A tyrosine sits on a helix of our target, right beside a lysine, offering a binder both an aromatic face to lean on and a hydroxyl for hydrogen bonding. The target is a bacterial purine nucleoside phosphorylase, and its partner is an 80-residue minibinder that meets it with two helices. All the structures and binding effects we discuss are computed predictions, and none has been measured.

Here is the target sequence: MKRLLVSACLLGQPVRYDGESNANKVNQLAEQLRQWQQQGRIIAVCPEVAGGLTTPRPAAEIQGGDGHDVLDGKAKVITNQGDEVTAEFTSGAEHALALAQKYQATAALLAARSPSCGTGRIYNGAFQRQLTEGDGVTVALLQRHGIQCFSPDDHAQLCEWMNQPD

And here is the starting binder: SKQEMMEAYDRYEAGHRQRFAEYNAQFQRMQARIDASGGGERARLKREFKRYVAQYYEREDGFLEANIRENEEIMRRMAQ

Backbone model:
């Protein structure tokens, strides 16, 4: 039975940087997510909170690349107040990976666009709400360990994945 | 039964919601102390904060593991 790592904000936890949740981003999956939760198939994580960041907190973006560049030491995660939070983001990504490995979750459903969980698109570091291609820090780390990362836009592919035999 | 699985999840989720609310409130208070501090006190408070976060997640992992084990046991009984 396949297990799934899920961003806690998509499950209704108020852990976004602004103190809100992202439950509304998975409305088409709401029934399915509840069934998977009741089956013990969902492992919830908020990498930013797990890495030692508050809720609410200043918005952050990656400067100098994407999450892969952060993991390689070539880019930084900076708040809109100029504070560097790279270590917190990296620590949170490692926490998410440890959970996935412990519970053998080979896939993740992650919130879009954040510097931690953005899958394929992230903000570009200018704090002007401009998107660029790239992965968040947590997505990059999970991908490097063979974990399939889905965004809320990939719900059909996610359901297909979760229905495959182990 | 299915009702047993639903009740087990509901207990876990209610406990998690309560513990998270307490954690987040304390988290915010500790951040406020850090924001008001400087020098060596700030560094000490940041280390204390990181330990608190790690302890919270270690305990939550225990609750999750217990819920998963209970769910697996219920499913085994349903298969008999």
């Amino acid at each position: 039975m396949k297990r799934l790592l899920v961003s806690a904000c998509l499950l209704g936890q108020p852990v976004r940087y602004d103190g809100e949740s992202n439950a509304n981003k998975v409305n088409q999956l709401a029934e399915q997510l509840r069934q998977w939760q009741q089956q013990g198939r969902i492992i919830a994580v908020c990498p930013e909170v797990a890495g030692g960041l508050t809720t609410p907190r200043p918005a952050a973006e990656i400067q100098g690349g994407d999450g892969h560049d952060v993991l390689d030491g070539k880019a930084k995660v900076i708040t809109n107040q100029g504070d560097e939070v790279t270590a917190e983001f990296t620590s949170g990504a490692e926490h998410a990976l440890a959970l996935a490995q412990k519970y053998q979750a080979t896939a993740a459903l992650l919130a879009a666009r954040s510097p931690s969980c953005g899958t394929g698109r992230i903000y570009n570091g200018a704090f002007q709400r401009q998107l660029t291609e790239g992965d968040g820090v947590t997505v990059a780390l999970l991908q490097r360990h063979g974990i399939q990362c889905f965004s809320p836009d990939d719900h059909a592919q996610l359901c297909e994945w979760m229905n495959q035999p182990d | 039964s299915k009702q047993e699985m639903m009740e087990a999840y509901d207990r876990y989720e209610a406990g998690h919601r309560q513990r998270f609310a307490e954690y987040n409130a304390q988290f915010q208070r500790m951040q406020a102390r850090i924001d008001a501090s400087g020098g060596g006190e700030r560094a000490r408070l940041k280390r204390e904060f990181k330990r608190y976060v790690a302890q919270y997640y270690e305990r939550e992992d225990g609750f999750l593991e217990a819920n998963i084990r209970e769910n697996e046991e219920i499913m085994r009984r349903m298969a008999q």

That tyrosine is Y103, and its neighbor is K102. The binder's second helix runs past them, reaching from the target's G52 at one end to its M1 and R3 at the other. The first helix stretches from the target helix bearing R34, Q37 and Q38 to the loop around T54 and T55. We compare each variant with the incumbent, meaning the best design so far.

Let's begin in the binder's first helix with Y9I. Predicted affinity decreases sharply. The tyrosine lies against the target's Q37 and Q38 and hydrogen-bonds to Q37. With isoleucine, the binder cannot be placed reliably, so we have no new contacts to inspect. A short, branched side chain may be unable to cover the surface that a flat ring covers.

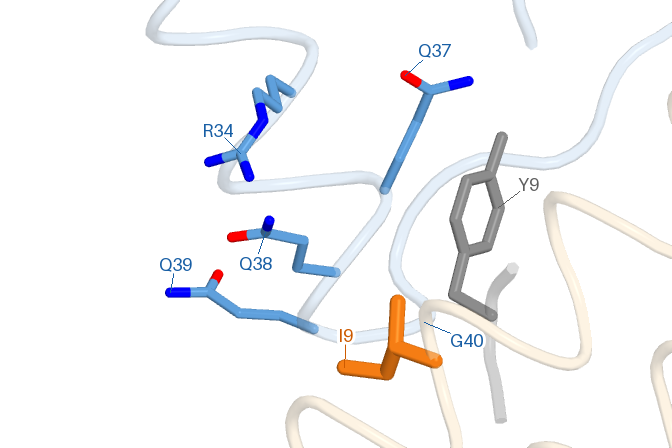
Y9I is shown near target residues R34, Q37 and Q38, with the old side chain gray, the new one orange and the target's residues blue. Dashes in these pictures mark polar contacts in a single prediction; only those that persist from model to model count as bonds in the text.

Over in the second helix we have Y57L, and the modelled interaction gets much stronger. Tyrosine touches the target's V49, A50 and H95, while leucine keeps A50 and H95 and lets go of V49. The contacts alone don't explain the gain, though a wholly nonpolar side chain may suit this largely nonpolar patch better. This variant becomes the incumbent.

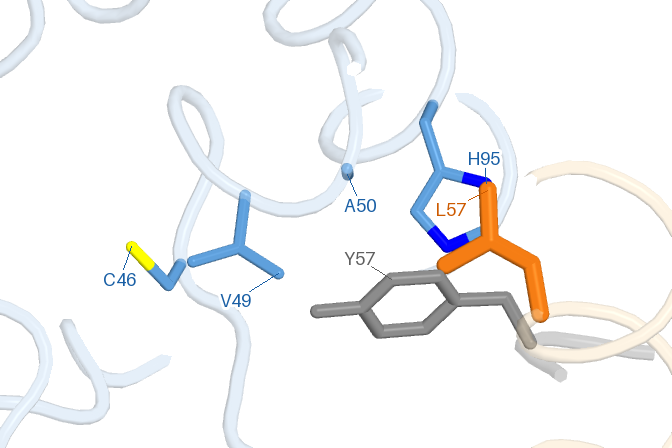
Y57L is shown with the target's V49, A50 and H95.

Now take F20M, Q28N and Q31A together, all in the first helix. The combination is predicted to impair binding severely. Methionine at 20 keeps the target's V15 but loses V49. Asparagine at 28 gives up the hydrogen bond to the target's T55 backbone, and alanine at 31 no longer rests on T54. Farther off, the binder's D10 and E13 lose their salt bridges to the target's R34. We can't assign the damage to any single edit.

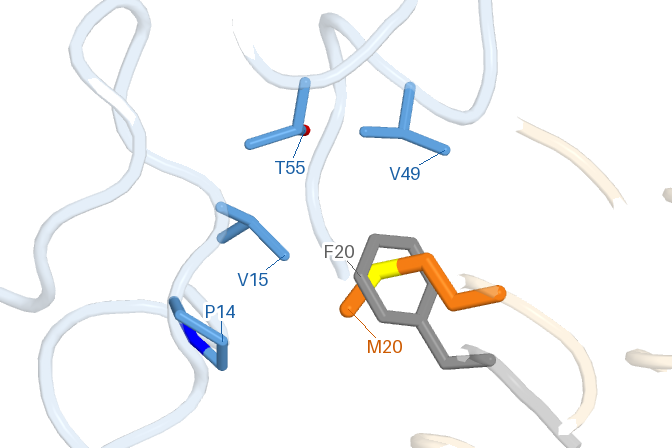
F20M appears among target residues P14, V15, V49 and T55.

Another variant combines M6S, Y9H and N24T, and it is predicted to be very harmful. Serine at 6 trades packing on the target's Q38 for a hydrogen bond. Histidine at 9 still touches Q37, but loses the hydrogen bond there and the contact with Q38. Threonine at 24 only grazes the target's loop, and neither it nor the binder's Q28 now bonds to the T55 backbone. The R34 salt bridges go too, so the loss may have several sources.

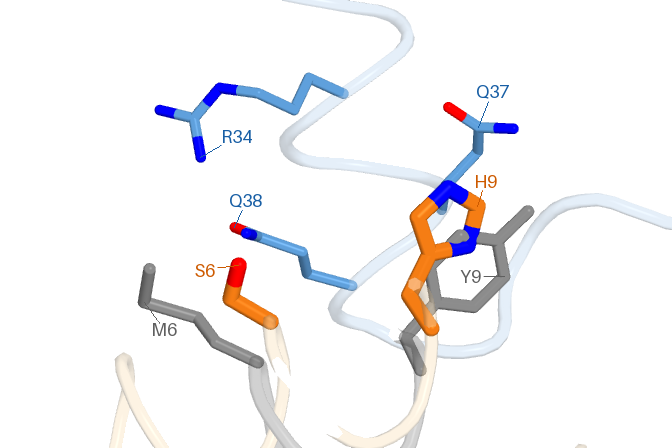
Y9H and M6S are drawn with the target's R34, Q37 and Q38.

What about Q28E on its own? The modelled interaction gets weaker. Glutamine hydrogen-bonds to the backbone of the target's T55, whereas glutamate merely brushes T55 and P56. The side chains are similar in size, but only the amide can donate a hydrogen bond, which is probably what this backbone needs. The binder's E13 and Q31 also lose their holds on R34 and T54.

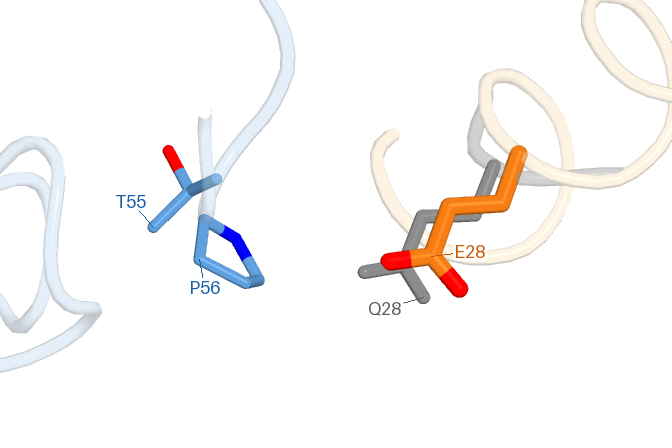
Q28E is shown beside target residues T55 and P56.

Next door, with F27W, predicted affinity decreases. Tryptophan lies on the same target residues as phenylalanine, G52, L53 and T54, but the binder's Q31 comes away from T54 and its E13 loses the salt bridge to R34. Perhaps the larger ring crowds the loop and shifts the helix.

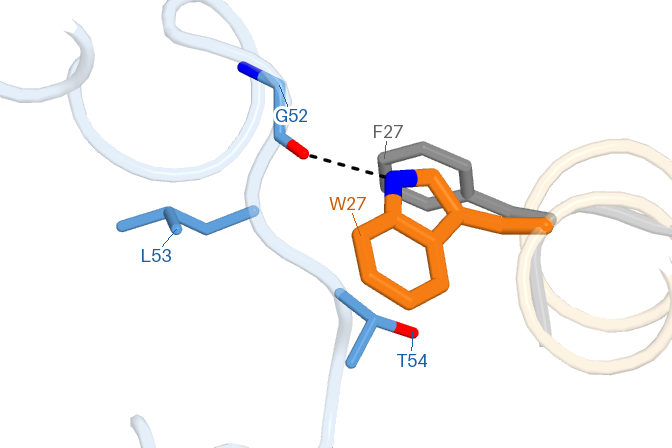
F27W is shown at the target loop containing G52, L53 and T54.

Back in the second helix, D61I is predicted to be highly harmful. The aspartate rests against the target's K102, forms a salt bridge with it and hydrogen-bonds to Y103. Isoleucine can supply neither polar interaction, a likely reason why no dependable model of the complex emerges. Our incumbent still carries only Y57L.

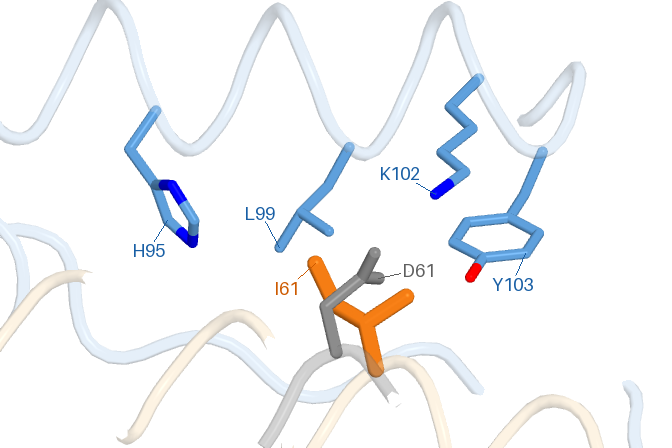
D61I appears with the target's H95, L99, K102 and Y103.

Near the end of that helix, M75W leaves predicted affinity about the same. Tryptophan sits against the target's M1 just as methionine does, while the binder's N71 loses its contacts with Q38 and Q39. The added bulk brings no net benefit, and the incumbent stays.

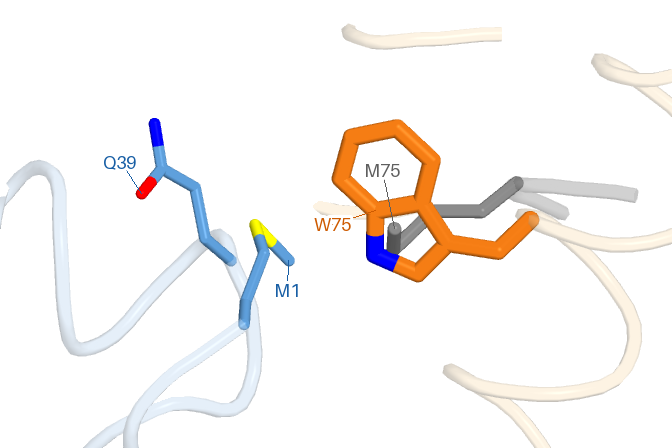
M75W is drawn alongside target residues M1 and Q39.

Now consider M5L, M6A and N71A, which lie near the binder's two ends. Together they are predicted to improve binding. Leucine at 5 settles onto the target's Q38, which methionine there hardly reaches, while alanine at 6 largely withdraws from it. Alanine at 71 gives up a hydrogen bond to the Q38 backbone but stays against Q39. New packing appears elsewhere, with the binder's D61, I68 and M75 meeting the target's Y103, G40 and Q39, respectively. Smaller side chains may let the second helix sit closer, although no edit can take individual credit. All three go forward in the new incumbent.

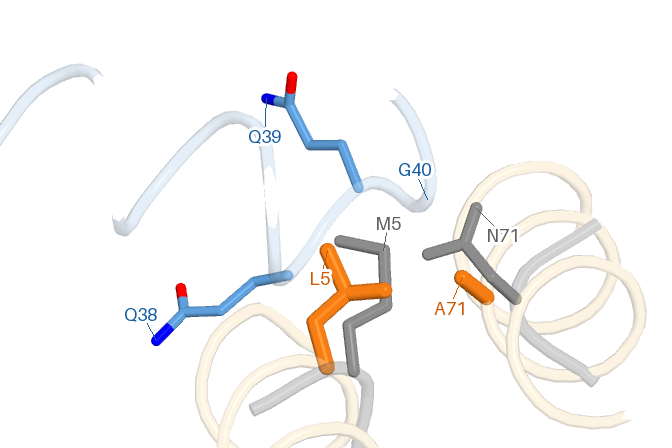
N71A and M5L are shown with the target's Q38, Q39 and G40.

On that background, A6G is predicted to be harmless, with no gain either. Glycine, like alanine, only skims the target's Q38, so there is little contact to lose. Glycine is generally less comfortable in a helix, but no clear cost shows here. Alanine stays.

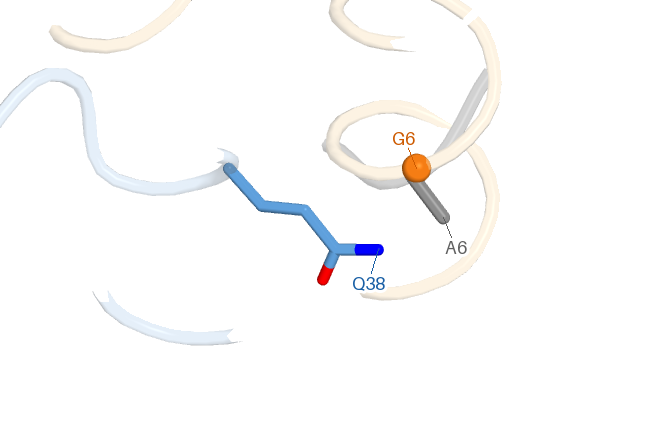
A6G is shown next to the target's Q38.

With M75L, the modelled interaction is essentially unchanged. Methionine reaches the target's M1 and Q39, and leucine retains only Q39. Taken with the tryptophan variant, this suggests that position 75 accepts hydrophobic side chains of quite different shapes. The incumbent keeps its methionine.

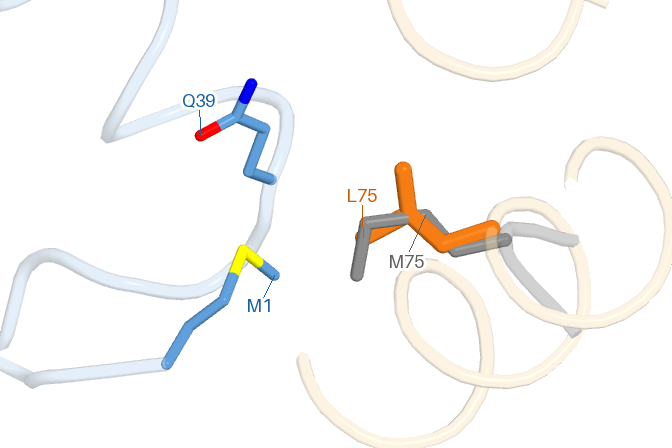
M75L appears near target residues M1 and Q39.

We return to the first helix for Y9F, and predicted affinity holds roughly steady. Phenylalanine preserves the packing against the target's R34, Q37 and Q38, without the hydrogen bond to Q37. Set that beside isoleucine, and the six-membered ring seems to matter more than the hydroxyl. The histidine variant fits this reading, though its other edits cloud the comparison. Tyrosine remains.

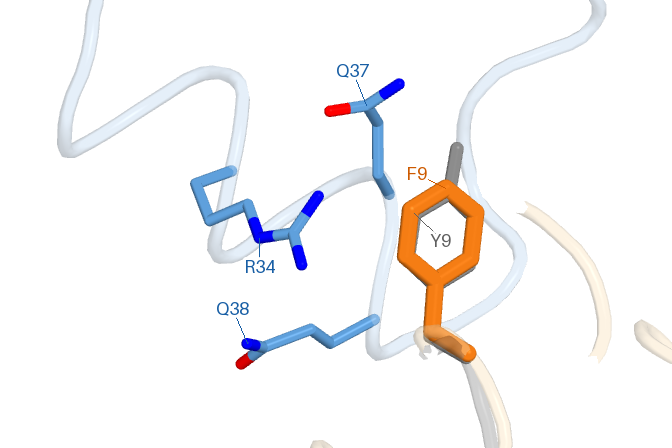
Y9F is drawn with the target's R34, Q37 and Q38.

Then comes F27A, which is predicted to be helpful. The ring's contacts with the target's G52, L53 and T54 shrink to a faint touch on T54, and the binder's F49, on the second helix, now meets G52. Notice the order at position 27: tryptophan fares worse than phenylalanine, and alanine better. A plausible reading is that bulk here obstructs the fit against the loop. F27A joins the incumbent.

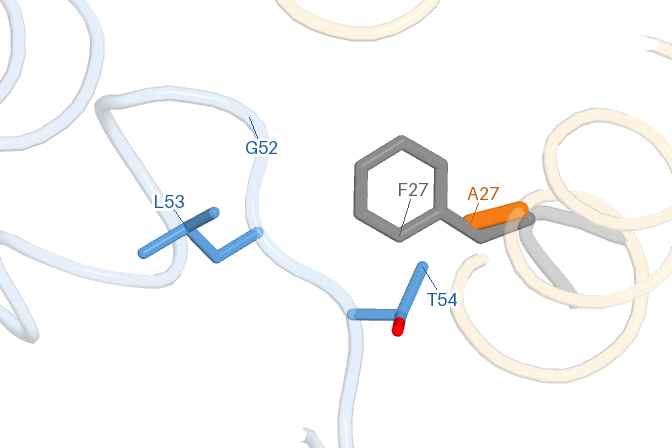
F27A is shown beside target residues G52, L53 and T54.

Earlier in the first helix, H16L makes little difference to predicted binding. Histidine and leucine each lie against the target's Q13, so this contact apparently doesn't depend on histidine's polar ring. The edit is not carried forward.

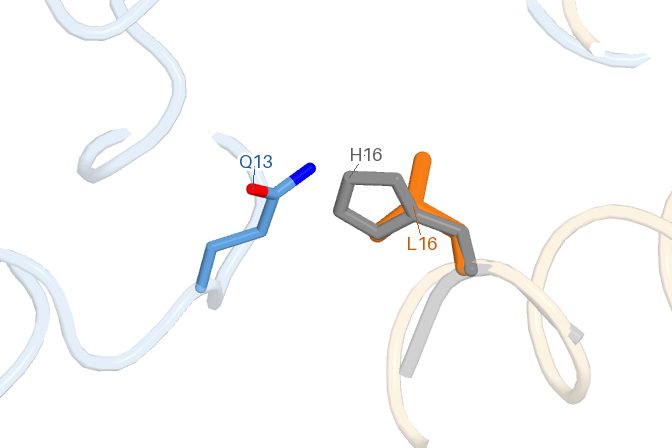
H16L appears with the target's Q13.

How does L57F fare? Predicted affinity stays about level. Phenylalanine keeps the target's A50 and H95 and adds V49, the same set that tyrosine touches in the starting design. So a ring is acceptable here, and tyrosine's disadvantage may come from its hydroxyl, although other positions differ between those comparisons. Leucine stays in place.

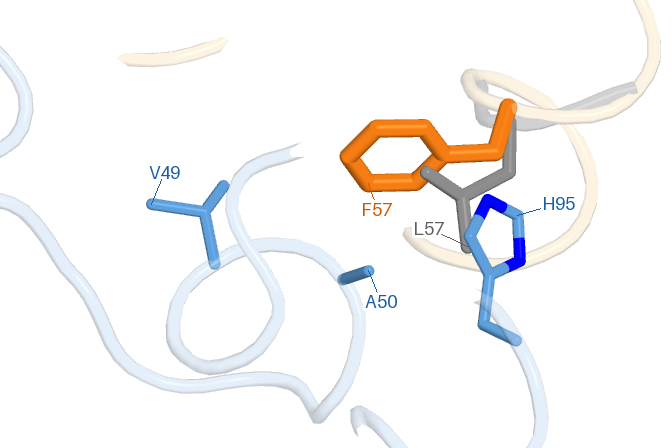
L57F is shown among target residues V49, A50 and H95.

Farther along the second helix, I68K leaves the modelled interaction about as strong as before. Isoleucine rests on the target's G40 and Y103. Lysine lays its chain against I43 and Y103 and hydrogen-bonds to the backbone of G40 and I42. Meanwhile, the binder's H16, L64 and A71 lose contact with the target's Q13, I43 and Q39, respectively. Gains and losses may cancel, and the incumbent stands.

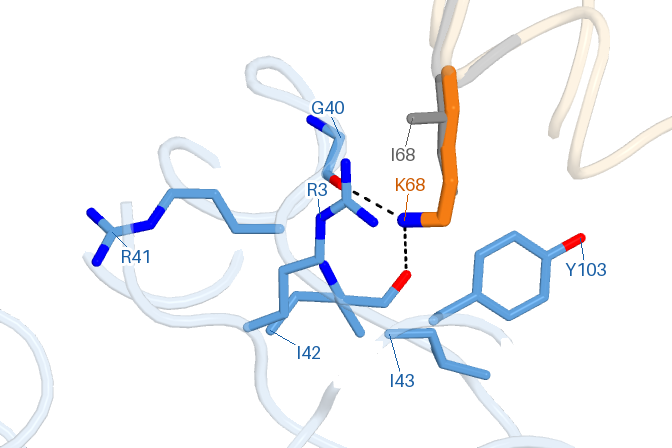
I68K is drawn with the target's G40, I42, I43 and Y103.

Near the start of the binder, A6H is predicted to be neutral. Histidine packs against the target's Q38 and hydrogen-bonds to it, where alanine scarcely makes contact. The added contacts bring no evident reward, perhaps because these polar groups are served about as well by water. Alanine is retained.

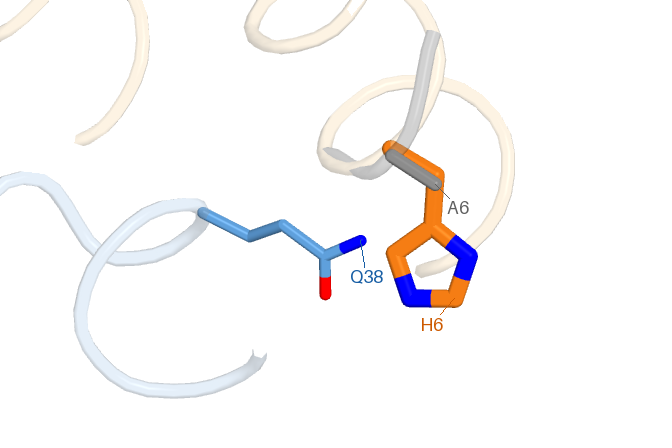
A6H is shown beside target residue Q38.

The best design overall is therefore the incumbent carrying M5L, M6A, F27A, Y57L and N71A. Its predicted binding is far better than that of the start, and its interface is modelled with confidence.

Here is its sequence: SKQELAEAYDRYEAGHRQRFAEYNAQAQRMQARIDASGGGERARLKREFKRYVAQYLEREDGFLEANIREAEEIMRRMAQ

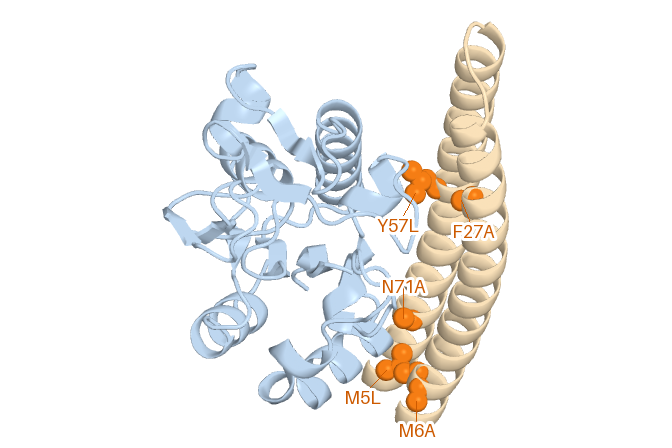
The whole final complex is shown with the target pale blue, the binder pale orange and the side chains that differ from the start as orange spheres.

So what does this target want from a binder? On the first helix, the predictions favor tyrosine or phenylalanine at 9, spread across the target's R34, Q37 and Q38. They favor glutamine at 28, able to donate a hydrogen bond to the target's T55 backbone. The binder's N24 bonds to the same backbone, and its D10 and E13 pair with R34, but no variant isolates their contributions. On the second helix, the predictions favor aspartate at 61, facing the target's K102 and Y103, and a nonpolar leucine or phenylalanine at 57, against A50 and H95.

They also favor leaving room, with alanine at binder position 27 and, as a set, alanines at 6 and 71 with leucine at 5. In the designs tested, positions 6, 16, 68 and 75 tolerate single edits without clear benefit. What they advise against is isoleucine at 9 or 61, tyrosine at 57, a bulky ring at 27 and a negative charge at 28.